Redesigning an antibody against a bacterial cupin protein

The target was an (S)-ureidoglycine aminohydrolase cupin domain-containing protein from Gammaproteobacteria, possibly a single domain of it. The site combined aromatic-rich strands, a short helix and loops bearing charged side chains.

Target sequence: MPVTIDKVVAFSHHPLAPTASEPPPERRFEGTPKQGTANYFTDSTRQLDAGFWESEPGKWHAVSERNEFCYILEGHVRIADEQGNSKDFRKGDAFMIPYGFKGTWQILEFTKKYYVIFVPESR

Starting antibody Fv: VH: QVQLVQSGAEVKKPGASVKVSCKASGYYFNIYTVHWVRQAPGQGLEWMGEIHPQLGSTNYNEKFNTRVTMTRDTSTSTVYMELSSLRSEDTAVYYCVLNVKFIGMASMFYWGQGTTVTVSS VL: DIQLTQSPSFLSASVGDRVTITCSASTSLLFLEWYQQKPGKAPKLLIYTADFLASGVPSRFSGSGSGTEFTLTISSLQPEDFATYYCHQLHDGRWTFGQGTKLEIK

Computed backbone of the complex, before any changes:
Amino acid sequence: MPVTIDKVVAFSHHPLAPTASEPPPERRFEGTPKQGTANYFTDSTRQLDAGFWESEPGKWHAVSERNEFCYILEGHVRIADEQGNSKDFRKGDAFMIPYGFKGTWQILEFTKKYYVIFVPESR
Amino acid sequence: QVQLVQSGAEVKKPGASVKVSCKASGYYFNIYTVHWVRQAPGQGLEWMGEIHPQLGSTNYNEKFNTRVTMTRDTSTSTVYMELSSLRSEDTAVYYCVLNVKFIGMASMFYWGQGTTVTVSS
Amino acid sequence: DIQLTQSPSFLSASVGDRVTITCSASTSLLFLEWYQQKPGKAPKLLIYTADFLASGVPSRFSGSGSGTEFTLTISSLQPEDFATYYCHQLHDGRWTFGQGTKLEIK
Repeated sequence: MPVTIDKVVAFSHHPLAPTASEPPPERRFEGTPKQGTANYFTDSTRQLDAGFWESEPGKWHAVSERNEFCYILEGHVRIADEQGNSKDFRKGDAFMIPYGFKGTWQILEFTKKYYVIFVPESR
Repeated sequence: QVQLVQSGAEVKKPGASVKVSCKASGYYFNIYTVHWVRQAPGQGLEWMGEIHPQLGSTNYNEKFNTRVTMTRDTSTSTVYMELSSLRSEDTAVYYCVLNVKFIGMASMFYWGQGTTVTVSS
Repeated sequence: DIQLTQSPSFLSASVGDRVTITCSASTSLLFLEWYQQKPGKAPKLLIYTADFLASGVPSRFSGSGSGTEFTLTISSLQPEDFATYYCHQLHDGRWTFGQGTKLEIK
């Protein structure tokens, strides 16, 4: 069966309202950041998700259970490893966080991003 | 404030089917998966499978693949697990477990209270 | 697919003892959970991602390990710690539990 244009998902044409959440207390280092996620696409194998994410300022324990592509639409993100070495990302920056990364996410200004997340399947 | 409330205990005869419900409240579940785990008396925890509530897609443990069906009703925030062709060894407590997949964080798990299913003649 | 083997399966200990439970995986894992379960109750998460303490869990509990070998330690056993303990992995969304370790009062 061919995949036709009706299967092409445009995030901007039919925007989803983000689902609200926040990191639980045991994972927070700073702030109580209110976050939002709008997941626009999940592939049929459930290995790939793509969507929109936003967060108020805060800092929390980061554990990457999936490979994640991030494209920053606005704001300021600092990603640090367990040794404290960090990288900063701002509007227009793209980055990958690989499966297995442990460290911290810090949101220094209200941040919006697109994401694509992929988890390898063992079978 | 996330709560998972399961349907009540069931007593069934061998060969029958049972359908256990799991209703989520205090949360929107369209970005999460729900797992089912059972525990026979005096035994360990056994994973049965998962359902992705938004897509309705499922992933079953091969042990149960021919007998288990997981479904959902997004309008009531409820998922279901149906086990057919029941045997006495299916006597167990059945748990639903919400797996919250958070961006950039480890999974969070919320357990239902459990549903006891007894299969006896 | 992924198998988790706990050791010991049964442990008898006294209040105040230091106890250690191990979990061996059939393949290298980056993430492993530890659960505590008391009779008639749903399992309660103690440790996530091998070494991080879950909310509300006393500091006498700790986790360690990487690769294929993981350890749960209780530094000074309390009366409320007598329970069954399970390790758990969630790789690929397919869950596996260890067979459990029953910890009883001596």

HC and LC mark the antibody's heavy and light chains, each numbered sequentially, and residues without a prefix belong to the target. All structures were modeled, and every verdict on binding was a prediction drawn from those models, with nothing measured.

At the start, the HC CDR-H3 loop lay against P24, R27, W53, W60, V63 and E65. HC E50 formed a salt bridge with R46, while the light chain reached H61, Y99, K102 and S122. Each variant was built on the running best and compared with it.

The first variant combined HC I31L in CDR-H1 with LC F52Y in CDR-L2. HC I31 had grazed N39, and LC F52 had rested against H61. Predicted binding improved, and both swaps were kept. HC L31 made no lasting contact, whereas LC Y52 hydrogen-bonded to H61 and E82 and also lay against K102. A hydroxyl suited to these polar neighbors was the likelier cause, though neither swap was tested alone.

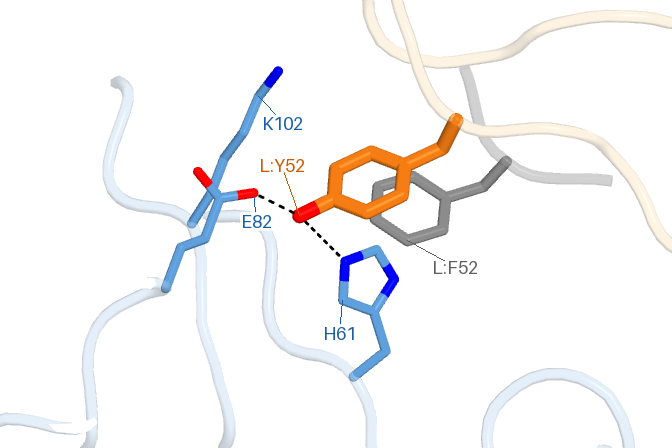
LC F52Y near H61, E82 and K102, with the old side chain gray, the new one orange and target residues blue. Throughout, dashed lines are the polar contacts of just the one model drawn; the discussion ignores those that don't recur across predictions.

Next came HC K101S in CDR-H3, where lysine had brushed R66, and LC G93R in CDR-L3, where glycine had no stable contact. The pair was predicted to bind more weakly and was dropped. HC S101 hydrogen-bonded to R66, and LC R93 settled against R46. Neighboring arginines can repel, but the contacts did not clearly explain the loss.

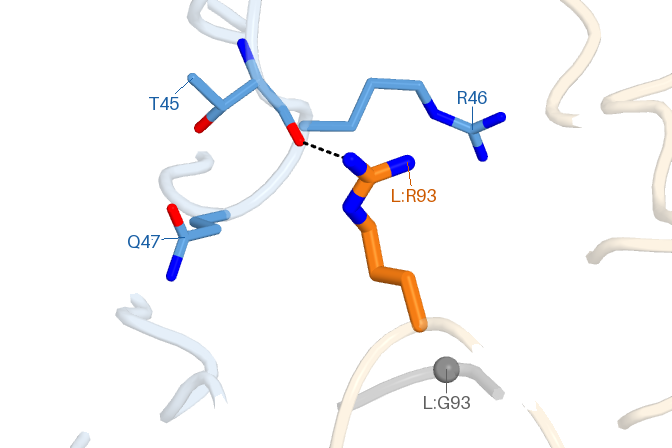
LC G93R near T45, R46 and Q47.

LC T49L and LC S55H both altered CDR-L2. The threonine had contacted V63 and bonded to K102 through its backbone, and the serine had touched E26. This variant was a poorer predicted binder. The replacements kept those contacts, but HC G104 lost its backbone hydrogen bond with V63, and LC F31 left K102. The bulkier side chains may have displaced neighboring loops.

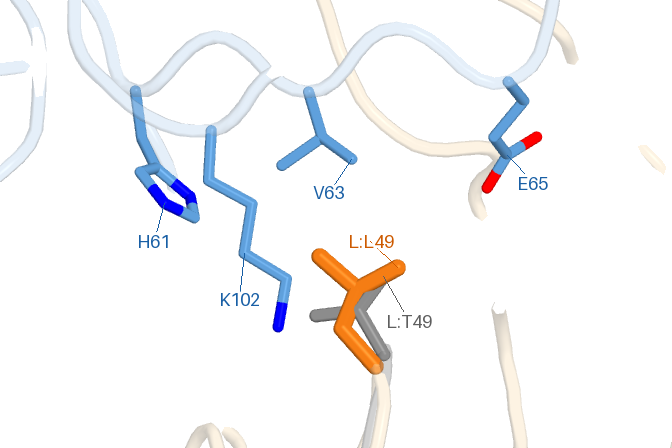
LC T49L near H61, V63, E65 and K102.

Another variant carried HC F29P and HC N30P, at CDR-H1 positions without steady contacts, along with HC K101S and HC G104H in CDR-H3. The lysine had skimmed R66, and the glycine had bonded to V63 backbone to backbone. Predicted binding improved, making this the running best. HC H104 kept that bond, nestled against W53 and W105, and hydrogen-bonded to E68 and K113. HC P30 met T37, HC L31 gained N39 and D49, and HC P29 and HC S101 made only glancing contacts. Histidine plausibly suited a pocket that was both aromatic and polar, although the prolines might also have helped by stiffening their loop.

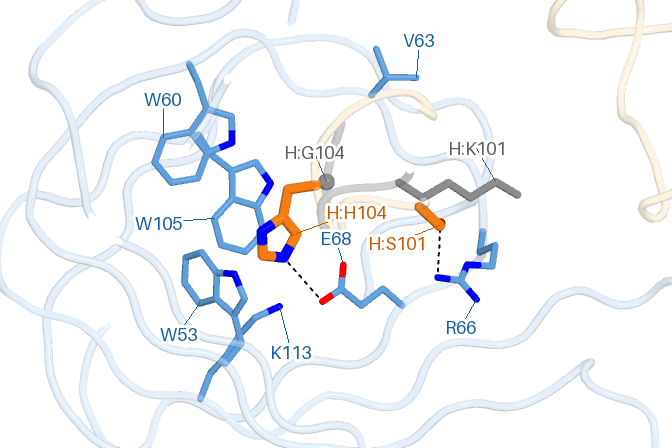
HC G104H and HC K101S near W53, W60, V63, R66, E68, W105 and K113.

HC P30S and HC H104I then replaced the proline beside T37 and the histidine in that pocket. Predicted binding was sharply reduced, so both were discarded. HC I104 still lay among tryptophans, but the bonds to E68, K113 and V63 at this position were gone. HC S30 only grazed T19 and T37, and HC L31 lost N39 and D49. Nonpolar bulk apparently could not replace histidine's hydrogen bonds, though the loosened CDR-H1 may have shared the blame.

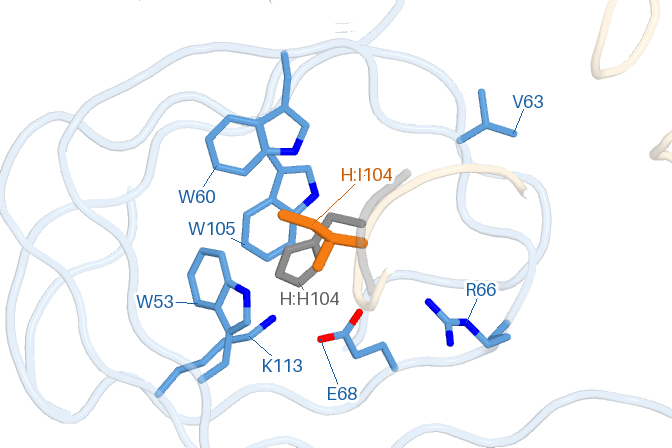
HC H104I near W53, W60, V63, R66, E68, W105 and K113.

LC A50V enlarged a CDR-L2 residue that had no persistent contact. Predicted binding was essentially unchanged, and alanine stayed. The valine just brushed K102, probably too lightly to matter.

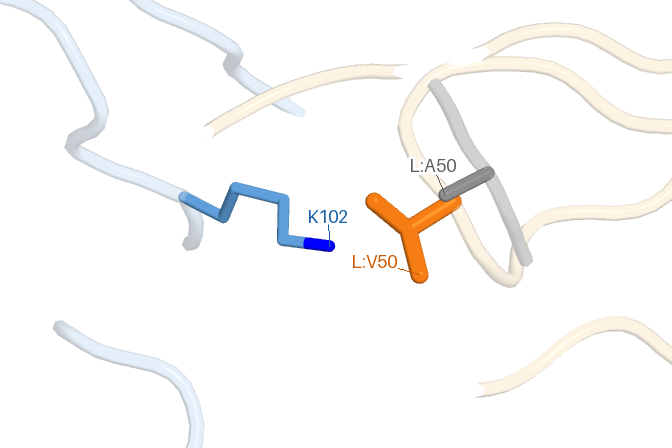
LC A50V near K102.

HC S107K replaced a CDR-H3 serine that had hydrogen-bonded to E65 through both backbone and side chain. The result was a poorer predicted binder. Lysine formed a salt bridge with E65, but it also came close to the positive R66, and HC L31 and HC L55 lost contact with D49 and R46, respectively. Repulsion or crowding may have outweighed the new charge pair.

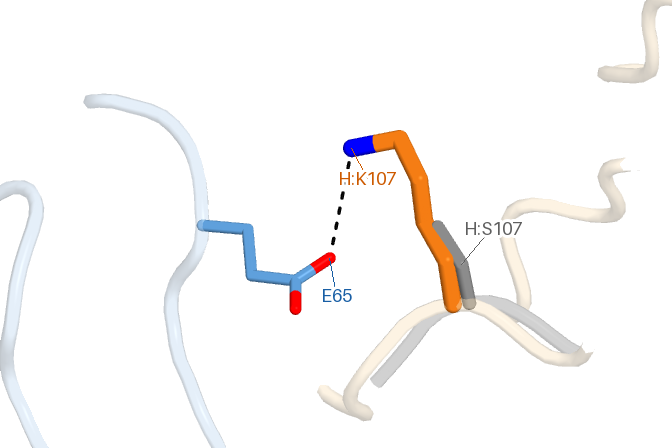
HC S107K near E65.

HC S107F changed the same E65-binding serine, together with LC Y52H at the tyrosine bonded to H61 and E82. Predicted binding was reduced. LC H52 preserved the tyrosine's contacts. HC F107 lay against V63 and E65 and bonded to R27 through its backbone, but no longer hydrogen-bonded to E65, while HC M105 lost P24 and R27. Taken with the lysine result, this suggested that HC position 107 had little room for a large side chain.

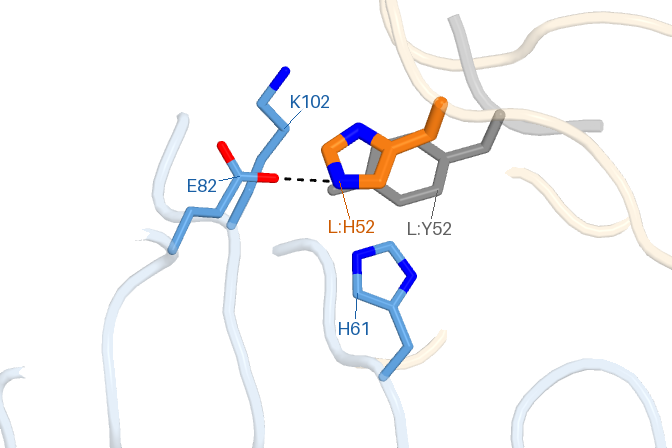
LC Y52H near H61, E82 and K102.

HC M108A shortened a CDR-H3 methionine that had leaned on P24. This variant was predicted to bind more tightly and became the running best. Alanine scarcely reached R27, yet neighboring HC S107 gained a backbone hydrogen bond to that arginine. Although HC M105 and LC F31 gave up some contacts, removing bulk may have let the loop sit more comfortably.

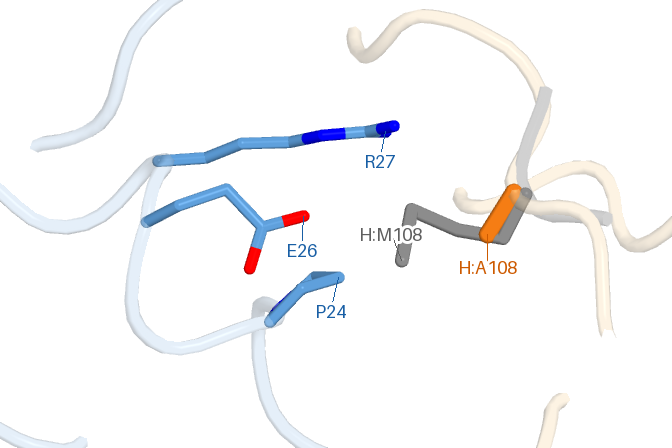
HC M108A near P24, E26 and R27.

HC E50Y in CDR-H2 was paired with LC S55T. The glutamate had formed a salt bridge with R46, and the serine had touched E26. Weaker binding was predicted, and neither was kept. LC T55 still met E26, while HC Y50 offered R46 a hydrogen bond. Losing the complementary charge was the most plausible cost.

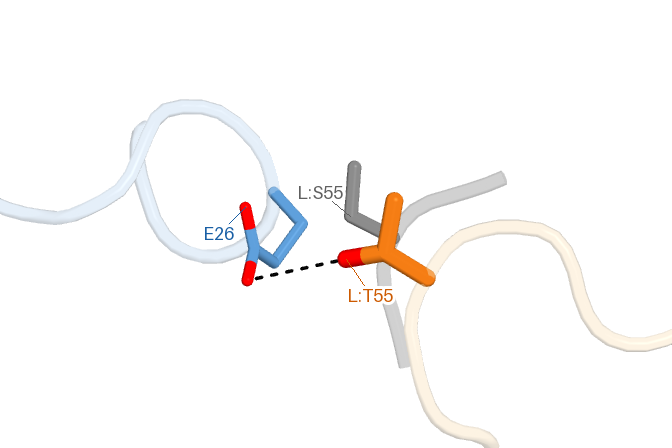
LC S55T near E26.

HC Y27G removed a CDR-H1 ring that had grazed A20, and HC S101N replaced a serine by then hydrogen-bonded to R66. Together they reduced predicted binding. Glycine made no steady contact, and asparagine only skimmed E65 and R66. Either the lost bond or a floppier CDR-H1 could have been responsible.

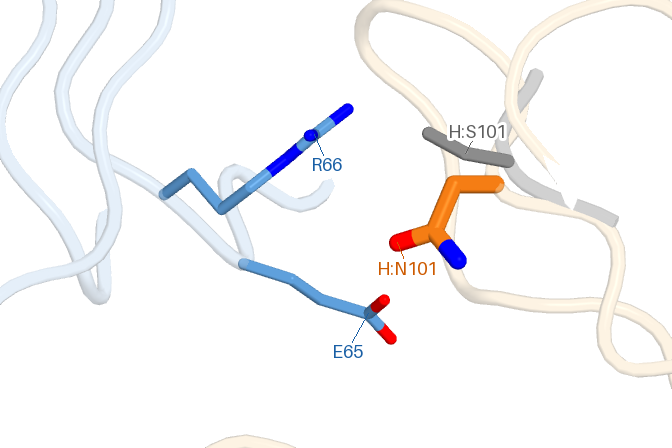
HC S101N near E65 and R66.

HC F102Y, at a CDR-H3 ring resting on P24, was combined with LC G93R, at the glycine that lacked a stable partner. This was a better predicted binder, and both swaps were carried forward. HC Y102 stayed on P24. LC R93 lay along R46 despite their like charges and hydrogen-bonded to the backbone of T45. That bond, not seen in the earlier variant with this arginine, may have helped, but the tyrosine's share could not be separated.

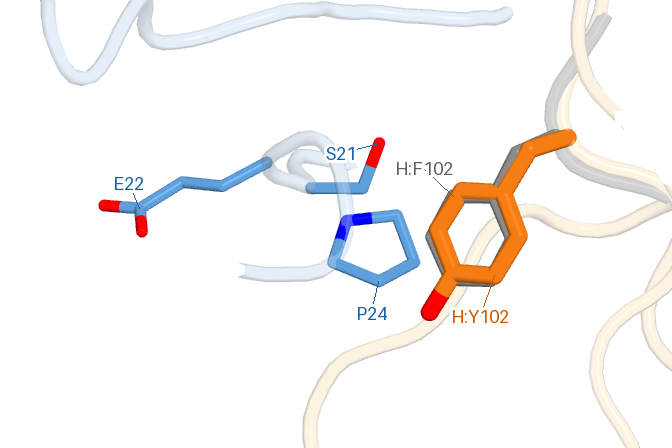
HC F102Y near S21, E22 and P24.

LC D92N neutralized a CDR-L3 aspartate that had touched and hydrogen-bonded to S122. Predicted binding held about level, and the running best stood. Asparagine kept the contact without the bond, suggesting that neither the bond nor the charge was essential.

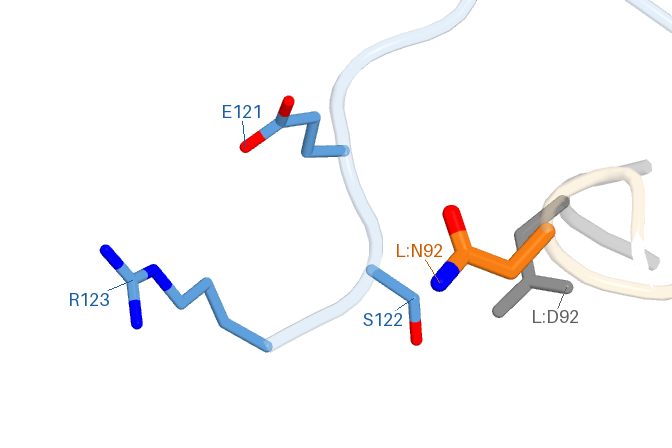
LC D92N near E121, S122 and R123.

HC T33D in CDR-H1 came with the framework swap LC Y48V. The threonine had brushed R46, and the tyrosine had lain against R27 and bonded to H61. Predicted binding was about the same, and neither was adopted. HC D33 gained a salt bridge with R46, but LC V48 hardly reached R27, and LC Y52 traded its bonds to H61 and E82 for one to the E26 backbone. Gains and losses may have canceled.

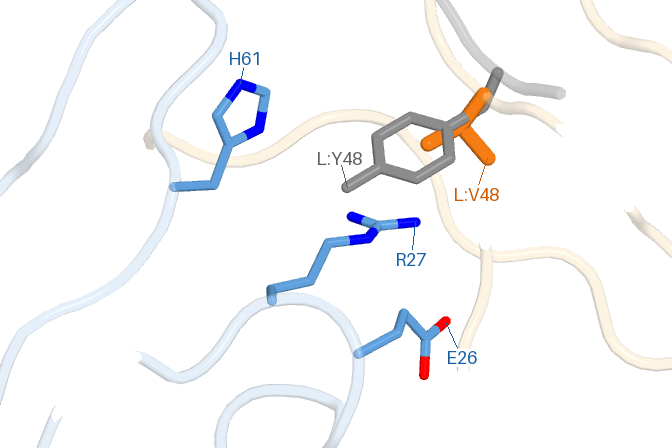
LC Y48V near E26, R27 and H61.

LC D92N, again replacing the aspartate bonded to S122, was then joined by LC W95F, at a CDR-L3 tryptophan with no steady contact. Tighter binding was predicted, and both were kept. LC N92 made a backbone-to-backbone hydrogen bond with R123, and LC H91 bonded to the S122 backbone. LC F95 still had no lasting contact. Since LC D92N alone had been neutral, the smaller ring probably helped indirectly, perhaps by letting the loop shift in concert with the asparagine.

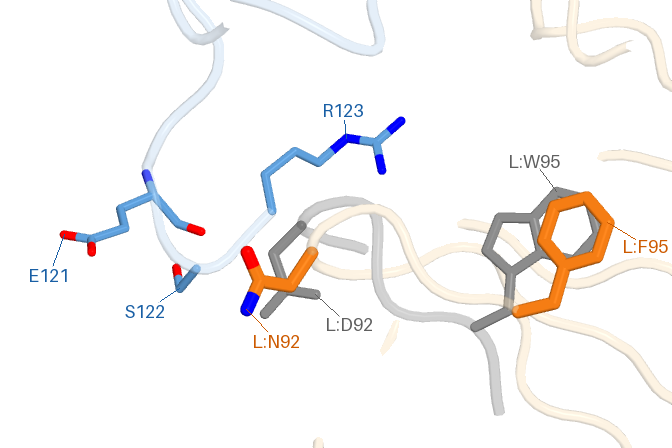
LC D92N and LC W95F, with target residues E121, S122 and R123.

That variant was the overall best, a far better predicted binder than the start, with a confidently modeled interface. It carried HC F29P, N30P, I31L, K101S, F102Y, G104H and M108A, plus LC F52Y, D92N, G93R and W95F.

Final design: VH: QVQLVQSGAEVKKPGASVKVSCKASGYYPPLYTVHWVRQAPGQGLEWMGEIHPQLGSTNYNEKFNTRVTMTRDTSTSTVYMELSSLRSEDTAVYYCVLNVSYIHMASAFYWGQGTTVTVSS VL: DIQLTQSPSFLSASVGDRVTITCSASTSLLFLEWYQQKPGKAPKLLIYTADYLASGVPSRFSGSGSGTEFTLTISSLQPEDFATYYCHQLHNRRFTFGQGTKLEIK

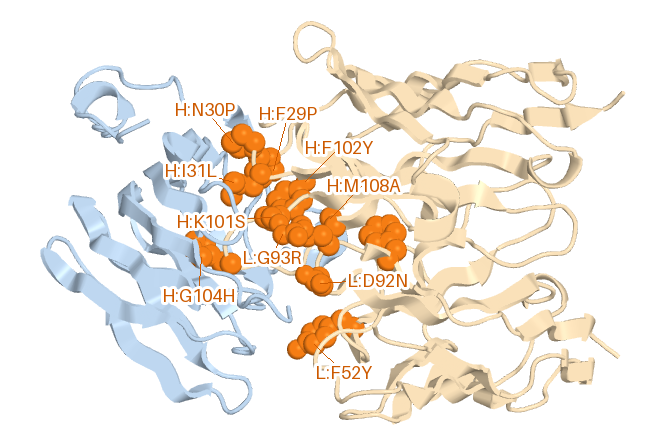
The whole final complex, with the target pale blue, the antibody pale orange and side chains that differ from the start as orange spheres.

Overall, the predictions favored an interface centered on CDR-H3. HC H104 supplied a ring for W53 and W105 and polar atoms for E68 and K113, flanked by hydrophobic HC I103 and HC M105. Small residues suited HC positions 107 and 108, with serine bonding to E65. Around this core, the favored designs had an acid at HC 50 for R46, proline at HC 30 against T37, a hydrogen-bonding ring at LC 52 for H61 and E82, and CDR-L3 bonds to the backbone of T45, S122 and R123, though these preferences came from combined swaps.

The predictions argued against a large side chain at HC 107 and, less directly, against a purely nonpolar one at HC 104, losing the charge at HC 50, or enlarging LC 49 and LC 55 together. Neither variant that added a salt bridge improved predicted binding, so a new charge pair had to be weighed against what changed around it.